# A nanobody against nucleoid-associated protein DEG43_13155

A methionine on a helix, with acidic residues on either side, marked the site on nucleoid-associated protein DEG43_13155 from Actinomycetota. Nearby lay a glycine-rich loop and, farther along the helix, an alanine and a histidine.

Target sequence: MNLGSILGAAQDMQAKVVESQQRLAAATVQGQSGGGAVQIDVNGGFQFQRVKIDPSVIDANDPEMLEDLILAALHDCSAQVEAAQSRENPVGGLDLGGLGGLGGLFGG

Starting nanobody: EVQLVESGGGLVQAGGSLRLSCAASGSITSRALIGWYRQAPGKQRVVVASINYKGKTIYSNSVKGRFTISRDNAKNTVYLQMNSLKPEDTAVYYCWLEDPTGEEYWGQGTQVTVSS

Predicted starting complex, target first:
Amino acid sequence: MNLGSILGAAQDMQAKVVESQQRLAAATVQGQSGGGAVQIDVNGGFQFQRVKIDPSVIDANDPEMLEDLILAALHDCSAQVEAAQSRENPVGGLDLGGLGGLGGLFGG
Amino acid sequence: EVQLVESGGGLVQAGGSLRLSCAASGSITSRALIGWYRQAPGKQRVVVASINYKGKTIYSNSVKGRFTISRDNAKNTVYLQMNSLKPEDTAVYYCWLEDPTGEEYWGQGTQVTVSS
Repeated sequence: MNLGSILGAAQDMQAKVVESQQRLAAATVQGQSGGGAVQIDVNGGFQFQRVKIDPSVIDANDPEMLEDLILAALHDCSAQVEAAQSRENPVGGLDLGGLGGLGGLFGG
Repeated sequence: EVQLVESGGGLVQAGGSLRLSCAASGSITSRALIGWYRQAPGKQRVVVASINYKGKTIYSNSVKGRFTISRDNAKNTVYLQMNSLKPEDTAVYYCWLEDPTGEEYWGQGTQVTVSS
């Protein structure tokens, strides 16, 4: 094992991470709550893109239902983005960013 | 942990009525949204009706005016009164609970069959 081989592997991994991030940014997932009463579109990079609210849950005299629904939909967005990121992980579950930990890179 | 137990399903003729009950138990937040989904054969599970802790309701358009959801907070029980039933209402009905953190809980389902 030599330094050139290590640098080549790191560069190849960096290219794969950039490609995966580009695919995630182009992929939209949706979180929802209340059976679809609140729907929030977000991409795999956590960029929020659209909110749709069913008018039946909009009540100026009782905003708490909508607030609870928005919070639940945001949590669902987080779960959907995390699932999409796991499907696009180019290093088979390596969570350390690869290039920041050379010892971790050899361990997988 | 949250448990949801449905009852009241069965066979009924078109135009008839059924009342479903869902008893919720366990570590239930007071702010939970509780309701009903249904799944017809070969279809996706879709929302029917839901009710929050203040009694505010949400209905799908297909059941508005025919179904009424209600809640007994003292018993942690939610009811779905289904009137003017149609064959297209035939489905497995699932009790469902969603807390504000987005956690969802599901019952095992109860079959509702509406014959023509």

All structures and binding outcomes here were predictions, with no affinity measurements behind them.

At the start, binder Arg31 in CDR1 formed a salt bridge with target Asp68. CDR2 covered target Met65 and its acidic neighbours, while CDR3 reached target Ser33, Gly34 and Ala72. Each variant was made from and compared with the baseline, the best design up to that point. All mutations were in the binder.

## CDR3 and its neighbouring loops

With p.Glu98Arg + p.Gly102Arg, the modelled interaction became much weaker. Binder Glu98 had rested against target Ser33 and hydrogen-bonded to the backbone of target Gly34, while binder Gly102 had grazed the helix. The arginines may have been too bulky, but no reliable pose emerged to show it.

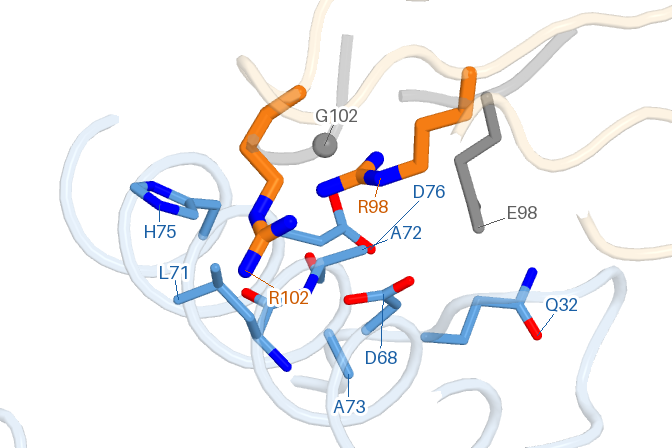
The p.Glu98Arg + p.Gly102Arg variant is laid onto the earlier pose, with old side chains gray, new ones orange, and target residues including Gln32, Ala72 and His75 blue. Only one of the repeated predictions is pictured each time, with dashes for its possible hydrogen bonds; the text goes by what most predictions agree on, which may be fewer bonds.

The combination p.Lys56Tyr + p.Glu98Asn + p.Pro100Glu greatly weakened the modelled interaction. Binder Lys56 had formed a salt bridge with target Asp59, and binder Pro100 a backbone hydrogen bond with target Ala72. The variant could not be placed with confidence, leaving the harmful change unidentified.

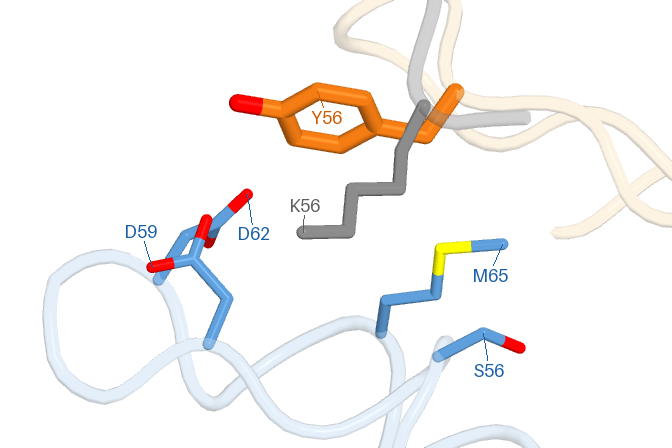
The p.Lys56Tyr mutation is shown with target Ser56, Asp59, Asp62 and Met65.

For p.Arg31Asn + p.Tyr53Asp + p.Pro100Val, the modelled interaction was far weaker, and the pose uncertain. The arginine that had paired with target Asp68 was gone, and an aspartate replaced the tyrosine that had hydrogen-bonded to target Glu64. Both shifts in charge plausibly suited this acidic helix poorly.

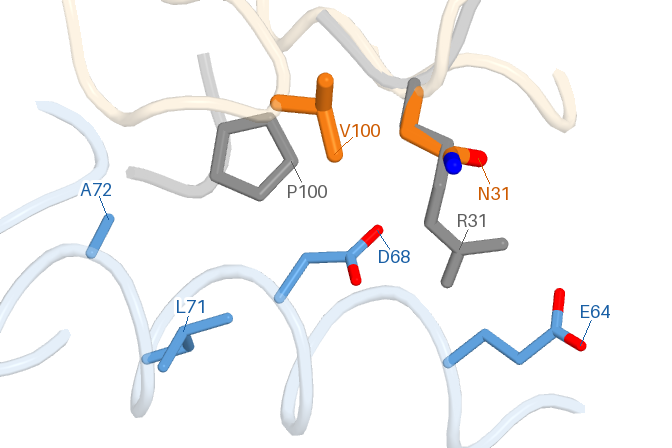
Laid onto the earlier pose, p.Pro100Val + p.Arg31Asn appears beside target Glu64, Asp68, Leu71 and Ala72.

Introducing p.Arg31Leu + p.Pro100Asn + p.Gly102Asp also left the modelled interaction much weaker. Leucine could not form a salt bridge with target Asp68, and the new aspartate may have been repelled by the helix. Without a dependable pose, this remained an inference.

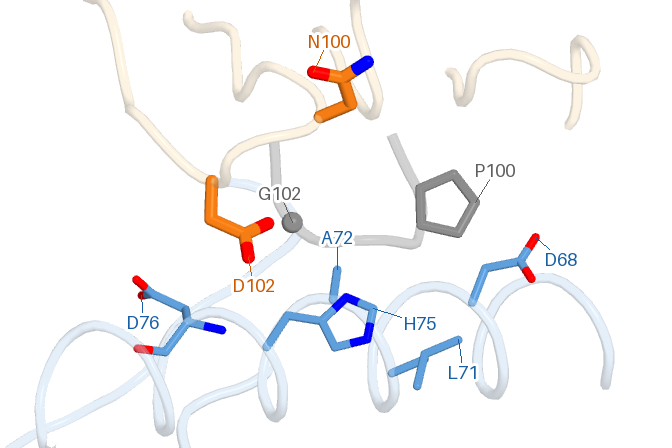
Target Asp68, Ala72, His75 and Asp76 are drawn around p.Gly102Asp + p.Pro100Asn.

## Around target Met65 and Ala72

With p.Asn52Ser + p.Lys56Ser + p.Gly102Ala, the modelled interaction became stronger. Both serines hydrogen-bonded to target Asp62 and kept the packing against target Met65, and binder Ser56 replaced the salt bridge to target Asp59 with a hydrogen bond. Binder Ala102 settled against target Ala72, binder Thr101 against target His75, and binder Arg31 against target Asp68.

In exchange, binder Lys54 went from a salt bridge with target Asp62 to simple packing, binder Tyr53 lost its bond to target Glu64, and binder Tyr37 left target Gly35. Short hydroxyl side chains seemed to fit the acidic loop, although no mutation was isolated. All three entered the baseline.

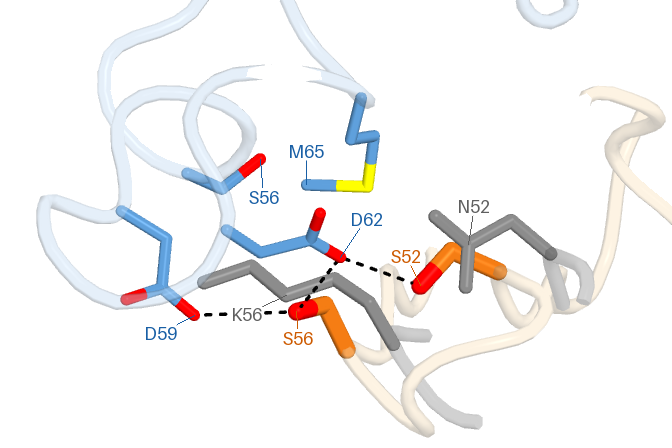
The p.Lys56Ser + p.Asn52Ser pair is shown with target Ser56, Asp59, Asp62 and Met65.

The pair p.Leu33Ile + p.Glu98Ser sharply weakened the modelled interaction. Binder Ile33 gained packing against target Met65 and Leu69, and framework contacts shifted. However, binder Ser98 lost the backbone bond to target Gly34, probably being too short, and binder Arg31 and Lys54 lost packing as well.

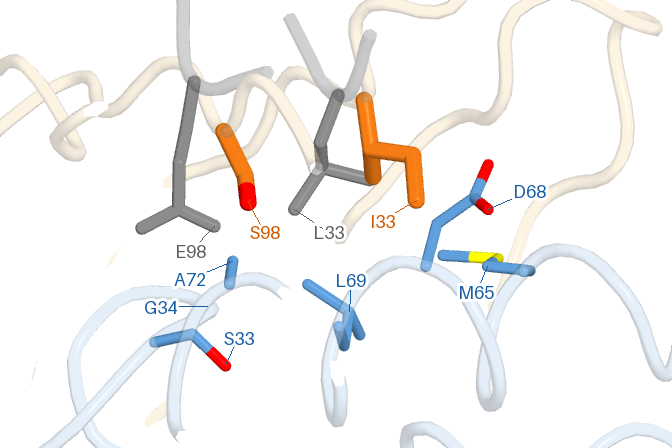
Target Ser33, Gly34, Met65 and Leu69 are drawn with p.Glu98Ser + p.Leu33Ile.

After p.Glu98Leu + p.Asp99Leu, the modelled interaction was much weaker, with no trustworthy pose. Binder Asp99 had only brushed target Ala72, so the likelier cause lay at position 98, where a leucine side chain could offer no hydrogen bond.

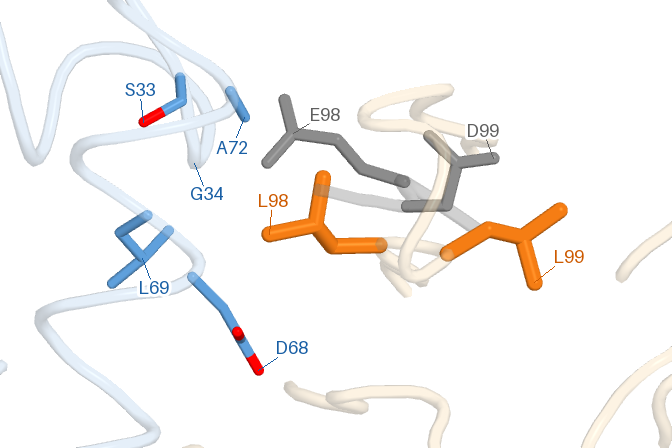
The p.Glu98Leu + p.Asp99Leu pair appears with target Ser33, Gly34, Leu69 and Ala72.

Combining p.Ser56Phe + p.Ala102Asn gave a far weaker modelled interaction. Binder Phe56 lost the hydrogen bonds to target Asp59 and Asp62, and binder Ser52 and Lys54 also let go of the latter. Binder Asn102 added contact with target Asp76, which apparently could not offset the disruption of CDR2.

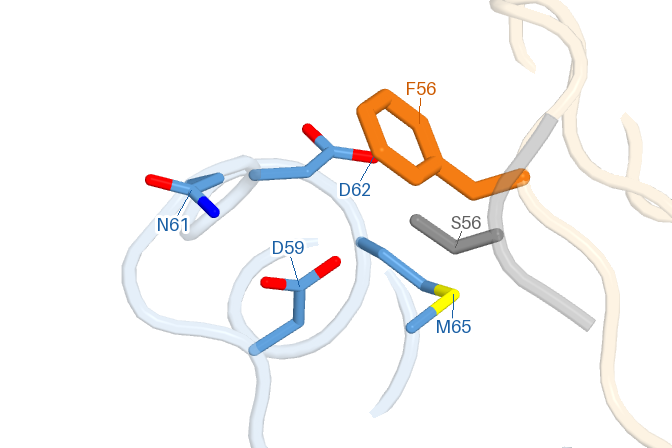
The p.Ser56Phe mutation is shown with target Asp59, Asn61, Asp62 and Met65.

The pair p.Thr57Ser + p.Asp99Leu strengthened the modelled interaction and joined the baseline. The contacts did not explain why: binder Ser57 had no lasting partner, binder Leu99 only skimmed target Ala72, and binder Thr101 lost its packing against target His75. Tolerance of Leu99 here did point to Leu98 as the earlier problem.

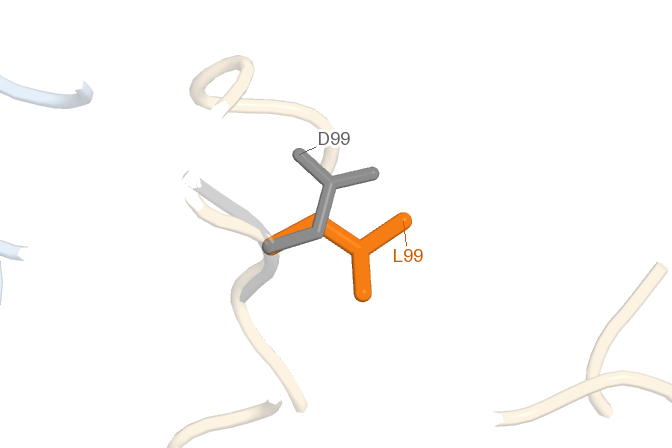
The p.Asp99Leu mutation is shown with no target residue close enough to draw.

With p.Ser52Thr + p.Ser56Asn, the modelled interaction weakened greatly. Binder Thr52 lost the hydrogen bond to target Asp62, while binder Asn56 kept its hydrogen bonds but no longer packed against that aspartate. Binder Lys54 regained its salt bridge there, and binder Arg31 lost packing against target Asp68. Close fit may have mattered beyond the polar bonds themselves.

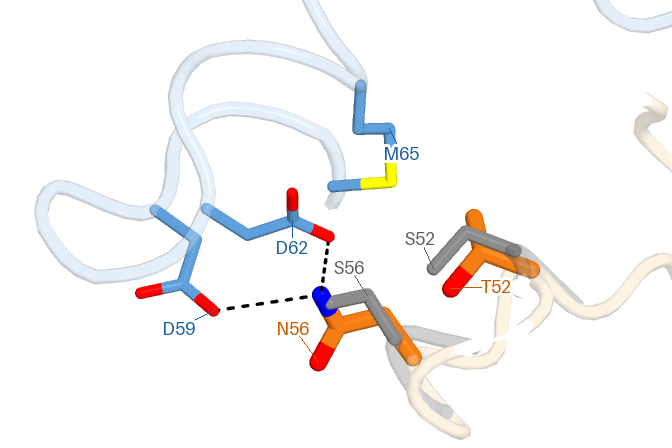
Target Asp59, Asp62 and Met65 are drawn beside p.Ser56Asn + p.Ser52Thr.

The variant p.Lys54Arg + p.Ala102Leu had a much weaker modelled interaction. Binder Lys54 had leaned on target Asp62, and binder Ala102 on target Ala72. Larger side chains might have crowded either spot, but the pose was too uncertain to tell.

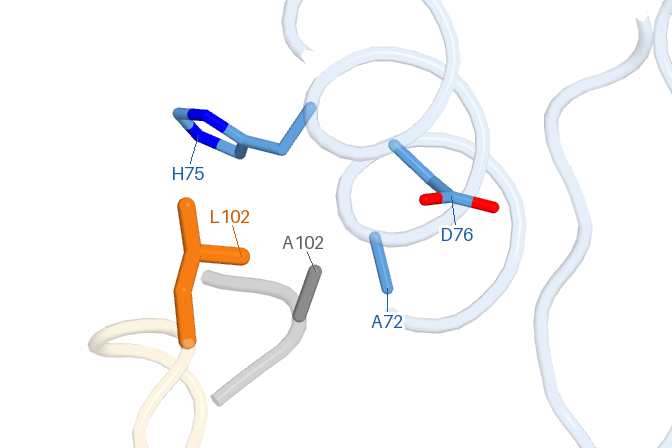
Laid onto the earlier pose, p.Ala102Leu appears with target Ala72, His75 and Asp76.

## CDR1 and the flanks of the site

Under p.Thr29Ser + p.Ser52Thr + p.Ser57Thr, the modelled interaction stayed about level, and the baseline was retained. Binder positions 29 and 57 made no stable contact. Binder Thr52 again lacked the bond to target Asp62, binder Lys54 lost its packing there, and binder Ser56 lost its bond to target Asp59, while binder Ala102 gained target His75. Since Thr52 was tolerated here, Asn56 became the likelier cause of the earlier loss.

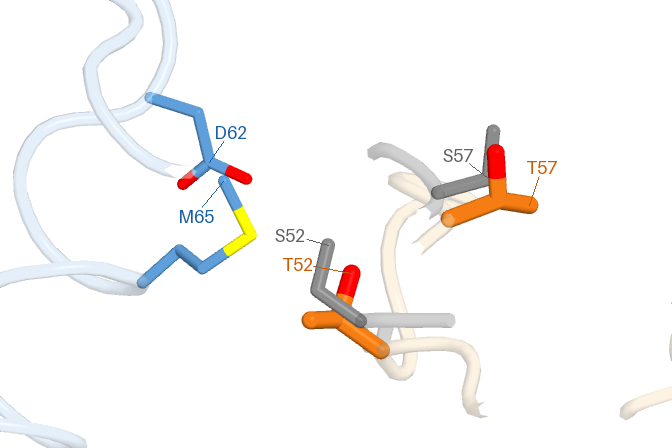
The p.Ser52Thr + p.Ser57Thr pair is shown with target Asp62 and Met65.

Introducing p.Ala32Ser + p.Glu98Gln made the modelled interaction weaker. Binder Gln98 kept the contacts with target Ser33 and Gly34, and binder position 32 still had no steady partner, so the contacts gave no explanation. Either the lost charge or an effect on CDR1 shape could have contributed.

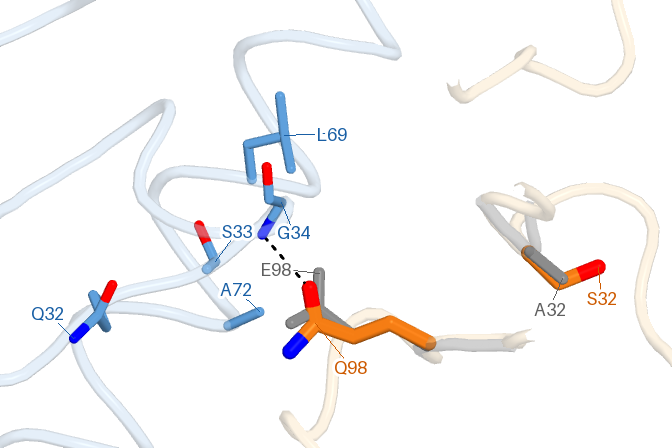
Target Gln32, Ser33, Gly34, Leu69 and Ala72 are drawn with p.Glu98Gln + p.Ala32Ser.

After p.Thr29Ser + p.Ser30Arg, the modelled interaction grew stronger, and both mutations were carried forward. Neither position touched the target consistently, before or after. Added positive charge may have complemented the acidic surface from a distance, but Arg30 was never tested alone.

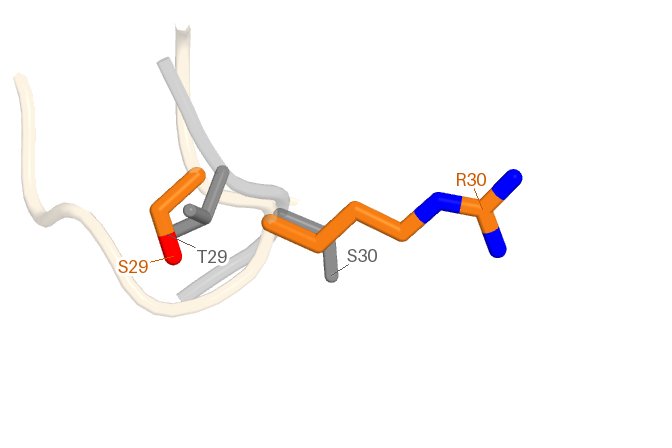
The p.Thr29Ser + p.Ser30Arg pair is shown with no target residue near enough to draw.

## Binder position 58 and target Val57

For p.Ser56Gly + p.Ile58Tyr, the modelled interaction was weaker. Binder Tyr58 kept contact with target Val57 and extended to target Ala37 and Asp54. Binder Gly56, however, lost the hydrogen bonds to target Asp59 and Asp62, which plausibly outweighed the added packing.

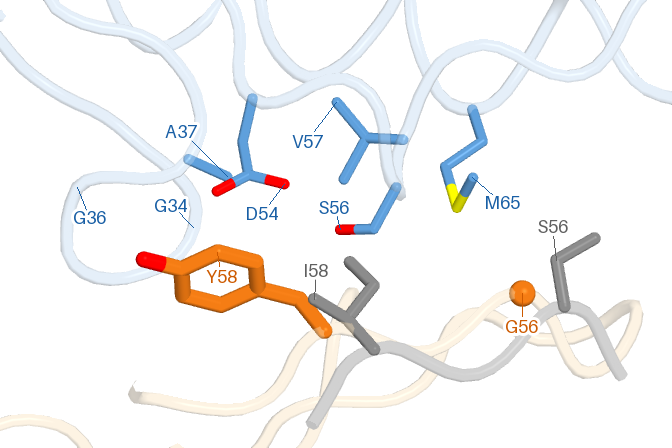
The p.Ile58Tyr + p.Ser56Gly pair appears with target Ala37, Asp54, Val57 and Met65.

The combination p.Ala32Pro + p.Ile58Leu + p.Thr101Ser weakened the modelled interaction. Binder Leu58 reached target Ser56 and Met65 as well as Val57, binder Arg31 gained a salt bridge with target Glu64, and binder Ser101 still only grazed target His75. These contacts did not account for the decline, though proline may have strained CDR1.

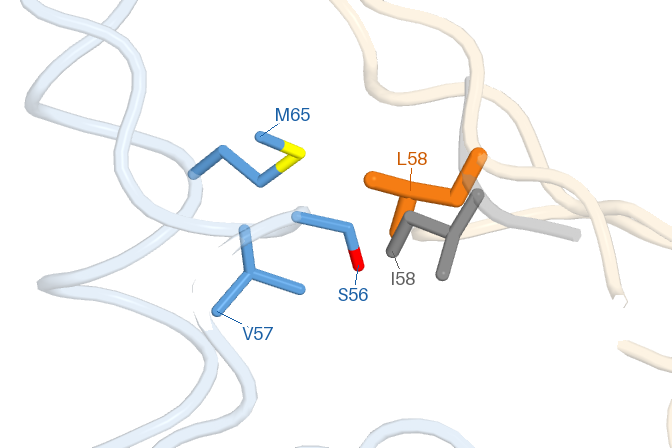
The p.Ile58Leu mutation is shown with target Ser56, Val57 and Met65.

## The whole interface

The best design carried p.Thr29Ser + p.Ser30Arg + p.Asn52Ser + p.Lys56Ser + p.Thr57Ser + p.Asp99Leu + p.Gly102Ala. Its modelled interaction was far stronger than that of the starting nanobody, and its interface was confidently predicted.

Final nanobody: EVQLVESGGGLVQAGGSLRLSCAASGSISRRALIGWYRQAPGKQRVVVASISYKGSSIYSNSVKGRFTISRDNAKNTVYLQMNSLKPEDTAVYYCWLELPTAEEYWGQGTQVTVSS

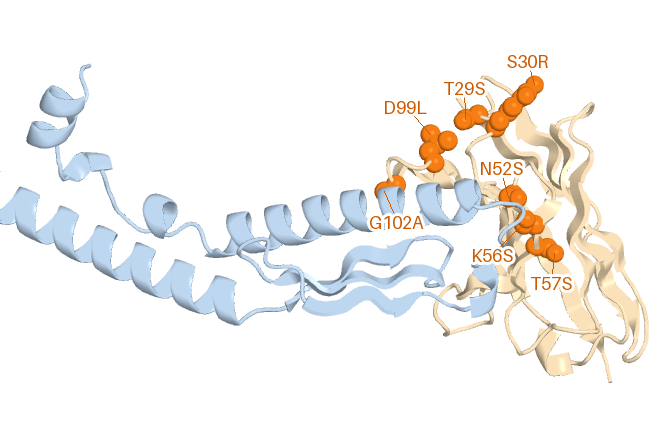
The whole final complex is shown with the target pale blue, the binder pale orange, and side chains that differ from the start as orange spheres.

The predictions favored small hydroxyl side chains in CDR2, especially binder Ser56, which bonded to target Asp59 and Asp62 while lying against target Met65. They also favored binder Arg31 opposite target Asp68, and binder Glu98 at target Ser33 and Gly34. Every variant that replaced either did worse, though always alongside other mutations. Nonpolar contacts completed the interface, with binder Ile58 on target Val57, binder Val47 and Trp96 on the target's glycine-rich loop, and binder Pro100 and Ala102 at target Ala72.

The predictions went against variants with larger residues at binder position 102, replacements for binder Ser56, or new acidic residues facing the helix. Additional contacts did not reliably strengthen the modelled interaction, whereas some changes just outside the contact surface, which made the binder more positive overall, did.